# Mutating an antibody Fv against a winged helix domain

The binder covers a highly charged surface of the Homologous-pairing protein 2 winged helix domain-containing protein, spanning two helices, a strand hairpin and part of the N-terminal loop.

Target: MADSQANSVPRQPGEPPPEQVYAEMNPCEPYSVSNIVDTFEDTSRWTVQRRLNTLVEDGKISKKKHGENRVSYWIPK

Starting Fv: VH: EVKLVESGGGLVQPGGSLKLSCAASGITFEDDEESWVRQTPEKRLEWVAYIKSDGTRKYYPDTVKGRFTISRDNAKNSLYLQMSSLRSEDTAMYYCAREFDGDDEPGLRMVWGAGTTVTVSS VL: DIQMTQSPSSLSASLGGKVTITCKASQDSDGDYAWYQHKPGKGPRLLIQYATILAPDIPSRFTGSGSGRDYSFSISNLEPEDIAIYYCLQLGYLLTFGGGTQLEIK

Predicted complex (target, then binder):
């Protein structure tokens, strides 16, 4: 049984955890992936996307696709 | 459809300079990250520059640092690579690439141009 | 800095056959891994993203697998248009490429 959690592996430089990404967001303001990428020194769009998806799955933020190569994320309420 | 077109390549002497351009269409410009990547004659792909969407942070490998400068003009939907102090090992096909959100799951895209050739030879 | 070791550097195979290309990362990362096809005169074409997910409009005869540091890419039912160079790529803010695999069909 693969019951171990990968969360114990130390993160590499430029791979901020989901809570650090969340901390860059103000409530009820929409953010693009690039808005968040711009707040970090050496983080990629792909890493930020994964963090935002984790936050969506955990119910901490909401997501909307606009259908023009644009996705917005925000903290509800 | 997102389309990228590179231009500005050519034959240049060692020590010379060139400016490459990449024009983009079919995308809202402000939500992307951009790179220049080259394919050497040996068919290796090498990253040579990266720029974040607001244009404030730029990154280069040691092989080109100090000689190449990436820049973007969001109003013109264009990306540039200024190359100086060119060497024979800079001979390559140069591609621009863009990372942006797509309409599909998982929602990310990376698109490349067809490339422009730079030849550095005496 | 992550490095991607891609094997083999070249392949020769028959029409209708199957080939497999591997890529090994030098360290763990939760960055994305992709497979690209490159033909002369064209830009690289995305085939597989997130290690296993087909890009839009890519036939299901292309497959990707792997996790951690070890990734595989396969093409089944080889067609003449599959002659190309294939690259694995780790998608960080620094793009890291494997050395490439030239596929030829005999």
């Amino acid at each position: 049984m693969a019951d171990s959690q990968a969360n114990s592996v130390p993160r590499q430089p430029g791979e901020p955890p989901p809570e650090q990404v969340y901390a860059e967001m103000n409530p009820c303001e929409p953010y693009s992936v690039s808005n968040i990428v711009d707040t970090f020194e050496d983080t990629s769009r792909w890493t930020v996307q994964r963090r935002l998806n984790t936050l969506v799955e955990d119910g901490k933020i909401s997501k909307k696709k606009h259908g023009e190569n644009r996705v917005s994320y925000w903290i509800p309420k | 459809e997102v389309k990228l077109v590179e231009s500005g390549g050519g034959l240049v002497q060692p020590g010379g300079s060139l400016k490459l351009s990449c024009a983009a269409s079919g995308i809202t410009f402000e939500d992307d990250e951009e790179s220049w990547v080259r394919q050497t004659p040996e068919k290796r792909l090498e990253w040579v520059a990266y720029i974040k969407s607001d244009g404030t942070r730029k990154y280069y490998p040691d092989t080109v640092k100090g000689r190449f400068t990436i820049s973007r003009d969001n109003a013109k939907n264009s990306l540039y690579l200024q190359m100086s102090s060119l060497r024979s090992e800079d001979t390559a096909m140069y591609y621009c690439a863009r990372e942006f959100d797509g309409d599909d799951e998982p929602g990310l895209r990376m698109v490349w141009g067809a490339g422009t050739t730079v030849t550095v030879s005496s | 800095d992550i490095q991607m070791t891609q094997s083999p550097s070249s392949l020769s195979a028959s029409l209708g056959g199957k080939v497999t290309i591997t890529c090994k990362a030098s360290q763990d990362s939760d960055g994305d891994y992709a497979w690209y096809q490159h033909k002369p005169g064209k830009g690289p074409r995305l085939l597989i993203q997130y290690a296993t997910i087909l890009a839009p409009d890519i036939p299901s005869r292309f497959t990707g697998s792997g996790s951690g540091r070890d990734y595989s890419f396969s093409i089944s039912n080889l067609e003449p248009e599959d002659i190309a160079i294939y690259y694995c790529l780790q998608l960080g803010y620094l793009l890291t490429f494997g050395g490439g695999t030239q596929l030829e069909i005999k």

VH initially covers the target's Ser34, Asp38, Arg45 and the hairpin around Asn69. VL reaches Glu15, Arg50 and Arg51, and both chains meet Trp46. Numbering is sequential along each chain; binder residues are marked VH or VL, and unmarked residues are the target's.

All structures and binding outcomes here are computed, not measured. Each candidate is compared with the parent sequence, the best design up to that point.

## VH Arg57Tyr + Asp103Asn + Asp104Ile, VL Ser29Ile

This candidate underperforms in silico and is dropped. In the parent, VH Arg57 forms a salt bridge with Glu41, VH Asp103 and Asp104 lie along the hairpin, and VL Ser29 hydrogen-bonds to Glu15. The new complex cannot be modelled reliably, so the cause stays open.

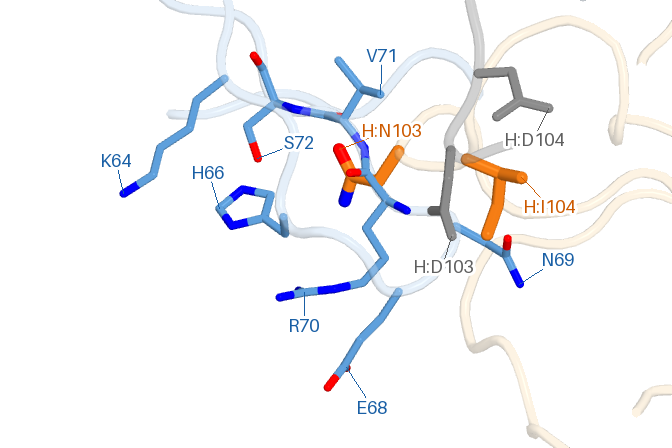
VH Asp103Asn + Asp104Ile overlaid on the parent pose near Glu68, Asn69 and Arg70, with old side chains gray, new ones orange and target residues blue. These views use one predicted model apiece and draw its polar contacts as dashes; a bond that most other predictions lack is treated as absent in the text.

## VH Asp103Glu, VL Tyr93Pro

The pair underperforms in silico and is discarded. VH Asp103 normally bonds to Lys65 and Asn69, while VL Tyr93 rests against Asp42 and Ser44. Proline removes that aromatic surface and may distort CDR-L3, but the candidate's placement is too uncertain to tell.

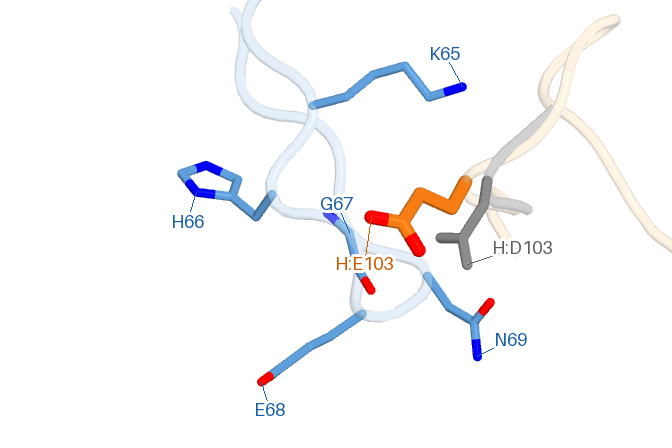
VH Asp103Glu overlaid on the parent pose beside Lys65, Gly67 and Asn69.

## VL Ser29Glu + Asp30Glu

In silico, these mutations match the parent sequence, which stays. VL Glu30 keeps the Arg51 salt bridge and reaches Trp46 and Thr47, but VL Glu29 gives up serine's hydrogen bond to Glu15. The Fv moves and sheds some VH contacts, so gains and losses may cancel.

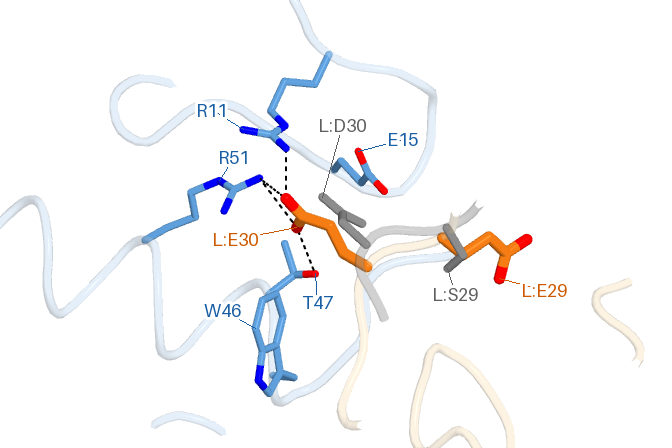
VL Ser29Glu + Asp30Glu near Glu15, Thr47 and Arg51, with the parent overlaid on the new pose.

## VH Asp101Ser

Serine outperforms aspartate in silico and is carried forward. A salt bridge with Arg45 and contact with Val71 give way to hydrogen bonds with Arg45 and Gln49, while the VH Pro106 backbone gains a bond to Asn53. Arg45 already pairs with VH Glu33, so a small neutral partner may serve it without the cost of burying another charge.

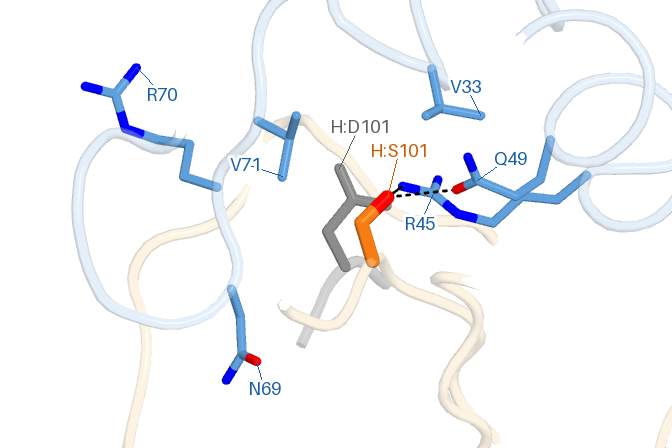
VH Asp101Ser among Arg45, Gln49 and Val71.

## VH Asp54Gln + Arg57Asn

This CDR-H2 pair outperforms the parent sequence in silico and replaces it. VH Gln54 removes a negative charge beside Asp38, whereas VH Asn57 abandons arginine's bonds to Phe40 and Glu41. VH Glu99 gains a hydrogen bond to Trp46. Relieved repulsion could outweigh the lost salt bridge, though neither mutation is tested alone.

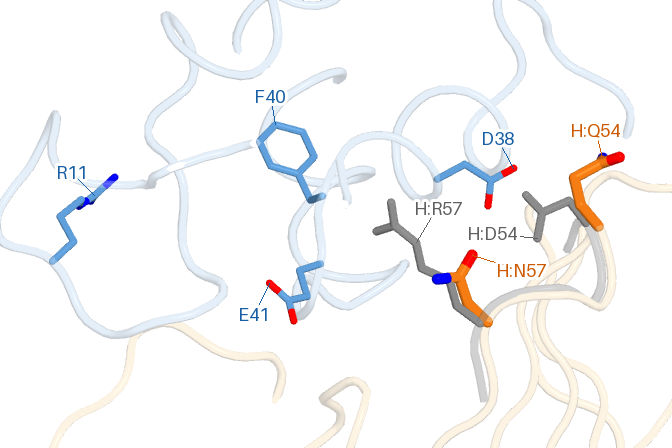
VH Asp54Gln + Arg57Asn facing Asp38, Phe40 and Glu41.

## VL Tyr50His

Histidine performs on a par with tyrosine in silico and is not adopted. VL Tyr50 bonds to the Trp46 backbone and leans on Arg50; the smaller ring simply lies against Trp46. Other contacts around that tryptophan rearrange, apparently compensating.

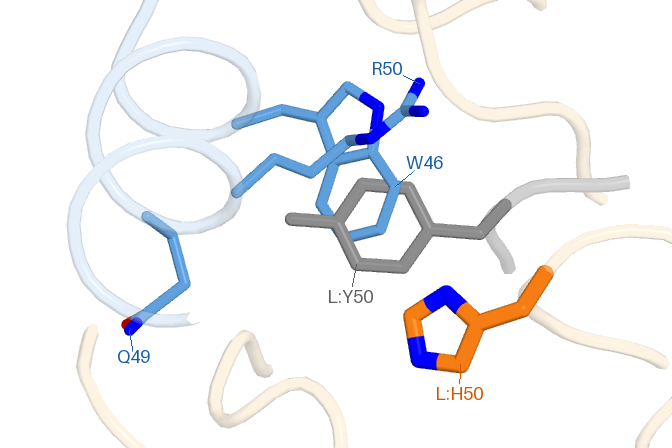
VL Tyr50His beside Trp46, Gln49 and Arg50.

## VH Pro106Gly + Gly107Arg + Leu108Val, VL Gly92Asn

The combination outperforms in silico and becomes the parent sequence. VH Val108 touches Arg45 and Gln49 as well as leucine's partner Trp46. VH Gly106 preserves the backbone bond to Asn53, and VH Arg107 only grazes Gln49. VL Asn92 reaches Pro13, and the VL Leu91 backbone now bonds to Ser44. A closer fit across both CDR3 loops is a plausible explanation.

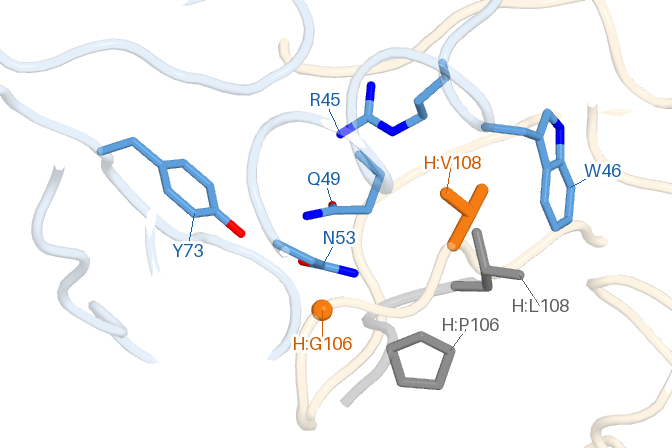
VH Pro106Gly + Leu108Val near Arg45, Trp46, Gln49 and Asn53.

## VH Glu30Lys + Asp31Tyr + Gly106Leu, VL Tyr93His

These mutations underperform sharply in silico and are rejected. In the parent, VH Asp31 bonds to Ser34 and pairs with Arg45, and VL Tyr93 covers Asp42 and Thr43. Tyrosine at VH 31 cannot supply that salt bridge, which may matter, but no dependable complex emerges to separate the effects.

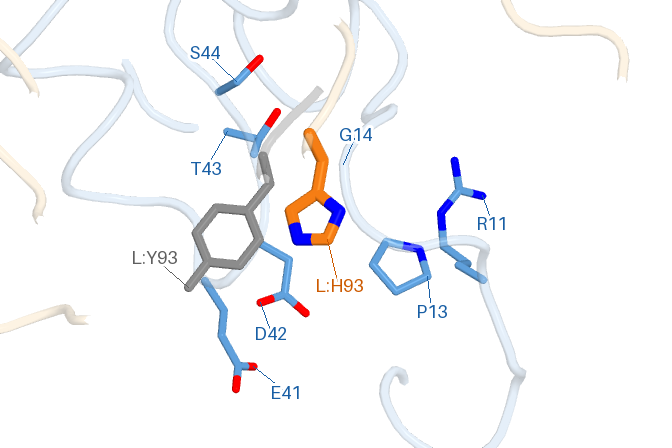
VL Tyr93His near Arg11, Asp42 and Thr43.

## VH Lys52Ser + Ser53Arg + Tyr59Lys, VL Gln27Gly

The candidate underperforms by a wide margin in silico and is set aside. The parent's VH Lys52 bonds to the Val37 and Phe40 backbones, VH Ser53 to Asp38, and VH Tyr59 to the Glu41 backbone. Serine is probably too short to replace lysine, although the new binding geometry is unresolved.

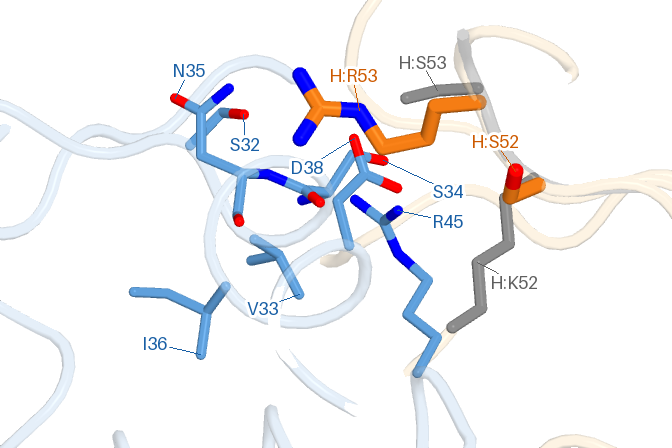
VH Lys52Ser + Ser53Arg overlaid on the parent pose near Ser34 and Asp38.

## VH Asp31Glu + Lys52Gly + Ser101Pro, VL Tyr93Leu

In silico, this set underperforms heavily, leaving the parent in place. VH Glu31 loses aspartate's Ser34 bonds and Arg45 salt bridge, VH Gly52 loses lysine's bonds to Val37 and Phe40, and VH Pro101 touches Arg45 without serine's hydrogen bond. VL Leu93 keeps tyrosine's neighbours. The combined polar losses probably hurt, and the Fv shifts.

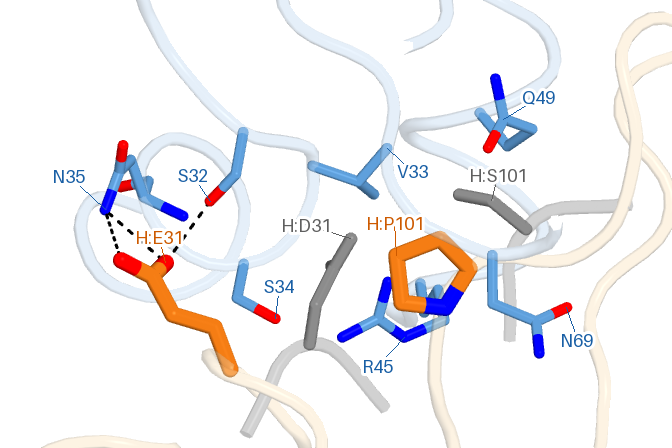
VH Asp31Glu + Ser101Pro around Ser32, Ser34, Asn35 and Arg45.

## VH Asp32Asn + Met110Arg, VL Ser29Thr + Gly31Gln

Performance in silico is essentially unchanged, so the parent remains. VH Asn32 retains the backbone bond to Ser34, and VH Arg110 lies against Trp46 as methionine does. VL Thr29 and Gln31 lose the bonds to Glu15 and Arg50, respectively. New VL contacts with Val9 and Pro13 in the repositioned complex may offset this.

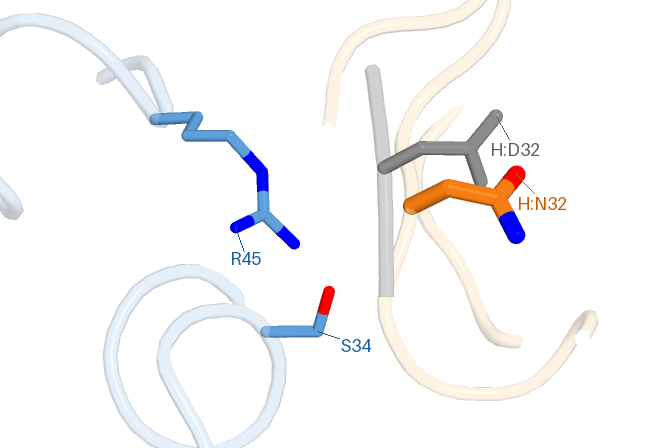
VH Asp32Asn beside Ser34 and Arg45.

## VH Asp31Leu + Asp103Leu

The two leucines underperform markedly in silico and are not kept. VH Leu31 makes backbone bonds to Ser34 and Arg45 but lacks aspartate's side-chain interactions, and VH Leu103 loses the Lys65 backbone bond. As the Fv moves, VH Asp32 and Glu33 also release Ser34, suggesting that the CDR-H1 bonds depend on one another.

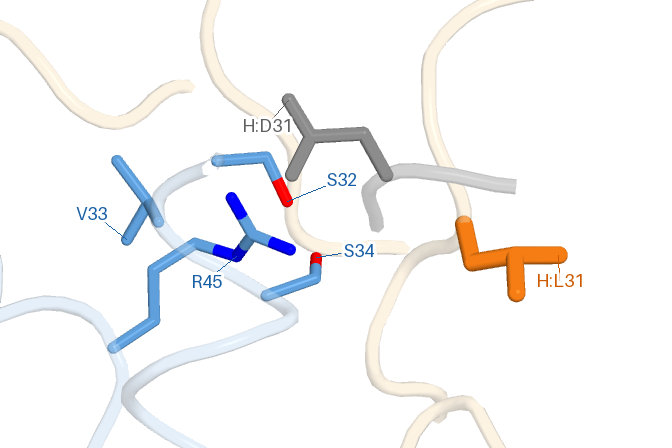
VH Asp31Leu next to Ser32, Ser34 and Arg45.

## VH Gly102Ser + Asp103Arg + Gly106Leu, VL Leu94Met

This candidate underperforms in silico and goes no further. VH Arg103 trades the Lys65 bond for a salt bridge with Glu68, VH Leu106 keeps the Asn53 bond, and the other new residues make little contact. CDR-H1 loses bonds to Ser34, which may cost more than the new charge pair returns.

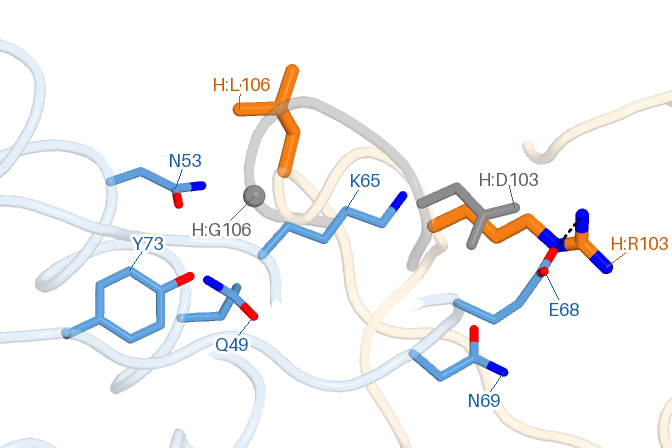
VH Asp103Arg + Gly106Leu near Asn53, Lys65 and Glu68.

## VH Glu33Trp + Glu99Gln + Val108Tyr, VL Gly31Asp

Together these underperform severely in silico and are dropped. The parent's VH Glu33 links Ser34 and Arg45, VH Glu99 and Val108 meet Trp46, and VL Gly31 bonds to Arg50. Large rings might crowd this central region, but the model gives no trustworthy arrangement to inspect.

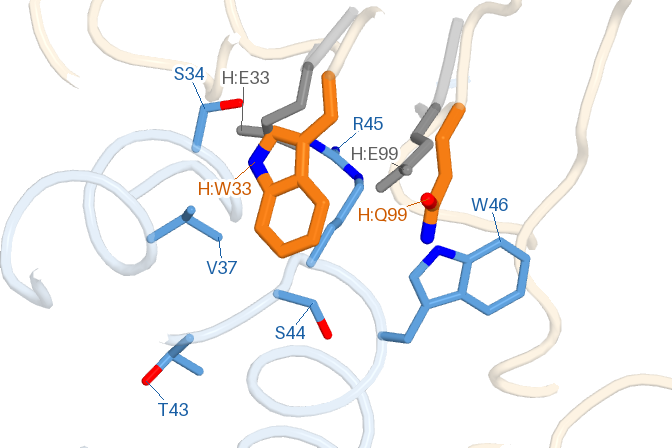
VH Glu33Trp + Glu99Gln overlaid on the parent pose by Ser34, Arg45 and Trp46.

## VH Phe100Glu

This single mutation greatly underperforms in silico, and phenylalanine stays. VH Phe100 rests against Asn69; with glutamate, the Fv has no well-defined placement. One modest contact hardly explains so large an effect, so the ring may also support the shape of CDR-H3.

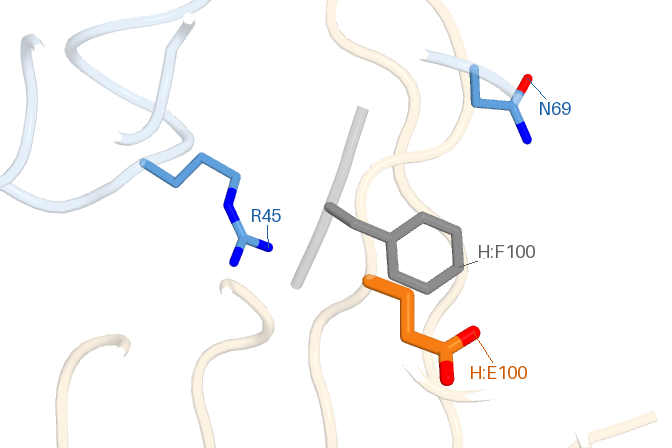
VH Phe100Glu near Arg45 and Asn69.

## VH Asp103Glu, VL Asp32Ile + Ile53Leu + Leu95Tyr

The candidate outperforms in silico and takes over as the parent sequence. VL Ile32 touches both Trp46 and Thr47, where aspartate meets only Trp46. VL Tyr95 brushes Ser44 and Trp46, and VL Leu53 stays off the target. VH Glu103 keeps the Lys65 bond despite nearby Glu68. Nonpolar cover for Trp46 may help, as may new CDR-L1 contacts with Pro13, but no mutation can be credited alone.

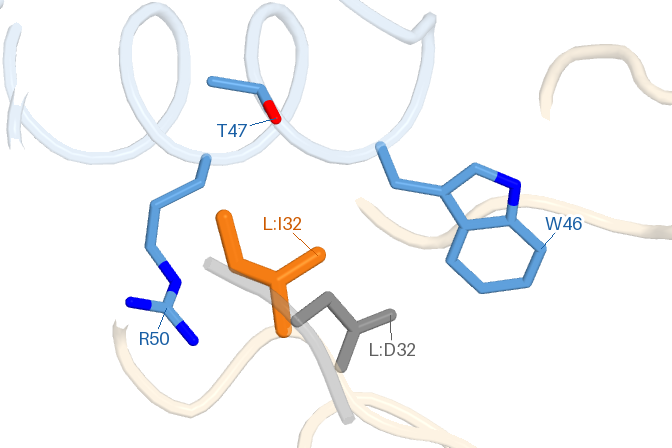
VL Asp32Ile beside Trp46, Thr47 and Arg50.

## VH Glu33Trp + Lys52Thr

The pair underperforms substantially in silico and is discarded. VH Trp33 lies against Val37 and Ser44 but forfeits glutamate's Ser34 hydrogen bond and Arg45 salt bridge. VH Thr52 lacks lysine's bonds to the Val37 and Phe40 backbones. Added bulk appears a poor substitute for these polar anchors.

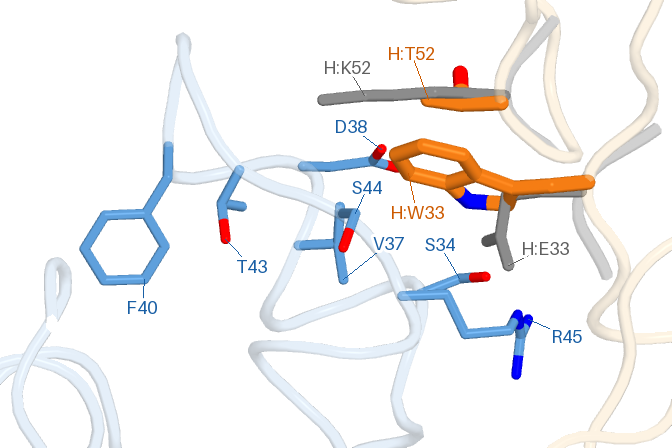
VH Glu33Trp + Lys52Thr among Ser34, Val37, Phe40 and Arg45.

## VH Asp31Trp + Phe100Glu, VL Leu91Trp + Asn92Thr

In silico, this combination underperforms by a large margin and is rejected. VH Trp31 loses the Ser32 and Arg45 bonds, and VH Glu100 scarcely reaches Asn69. VL Trp91 still meets Trp46, but VL Thr92 loses asparagine's bonds to Arg11, Pro13 and Thr47, and the Fv moves. Phe100Glu, harmful alone, probably contributes.

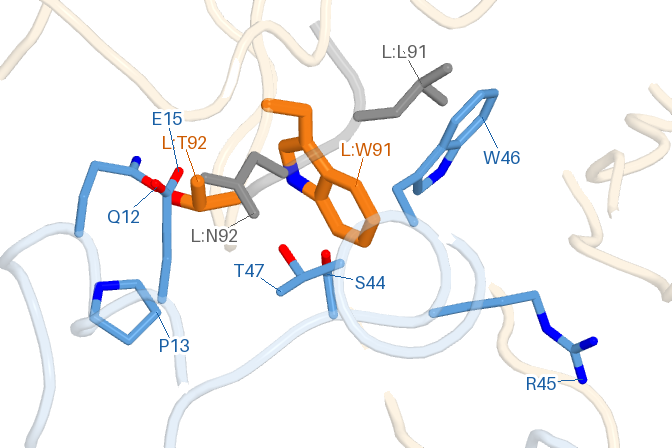
VL Leu91Trp + Asn92Thr near Pro13, Glu15, Ser44 and Trp46.

## The resulting design

The best design carries VH Asp54Gln + Arg57Asn + Asp101Ser + Asp103Glu + Pro106Gly + Gly107Arg + Leu108Val and VL Asp32Ile + Ile53Leu + Gly92Asn + Leu95Tyr. It far outperforms the starting Fv in silico, and its interface is predicted with confidence.

Final Fv: VH: EVKLVESGGGLVQPGGSLKLSCAASGITFEDDEESWVRQTPEKRLEWVAYIKSQGTNKYYPDTVKGRFTISRDNAKNSLYLQMSSLRSEDTAMYYCAREFSGEDEGRVRMVWGAGTTVTVSS VL: DIQMTQSPSSLSASLGGKVTITCKASQDSDGIYAWYQHKPGKGPRLLIQYATLLAPDIPSRFTGSGSGRDYSFSISNLEPEDIAIYYCLQLNYLYTFGGGTQLEIK

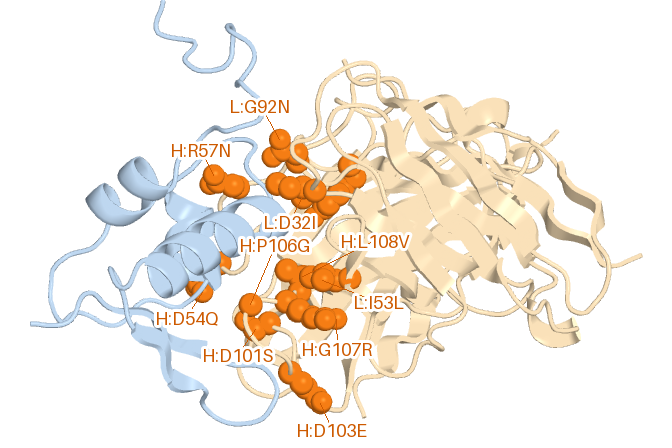
The whole final complex, with the target pale blue, the binder pale orange and the mutated side chains as orange spheres.

## What the target wants from a binder

Around Ser32, Ser34 and Arg45, the predictions favor acidic VH Asp31 and Glu33, with small, neutral VH Ser101 alongside. They also favor long, basic VH Lys52 reaching the Val37 and Phe40 backbones, and aromatic VH Phe100 beside Asn69. Only positions 100 and 101 in this group are tested singly.

At Trp46, the favored arrangement is mostly nonpolar: VH Val108 and Met110 with VL Ile32, Tyr50 and Leu91, plus a hydrogen bond from VH Glu99. Further out, acidic VL Asp30 pairs with Arg51, and the amide of VL Asn92 links Arg11, Pro13 and Thr47.

The predictions argue against glutamate at VH 100 and, less directly, against shortening VH Lys52, putting bulky hydrophobic residues at VH 31 or 33, or leaving an acid at VH 54 beside Asp38. Extra salt bridges are no goal in themselves: candidates can give one up and improve in silico, while those that lose CDR-H1 bonds to Ser34 fare worse.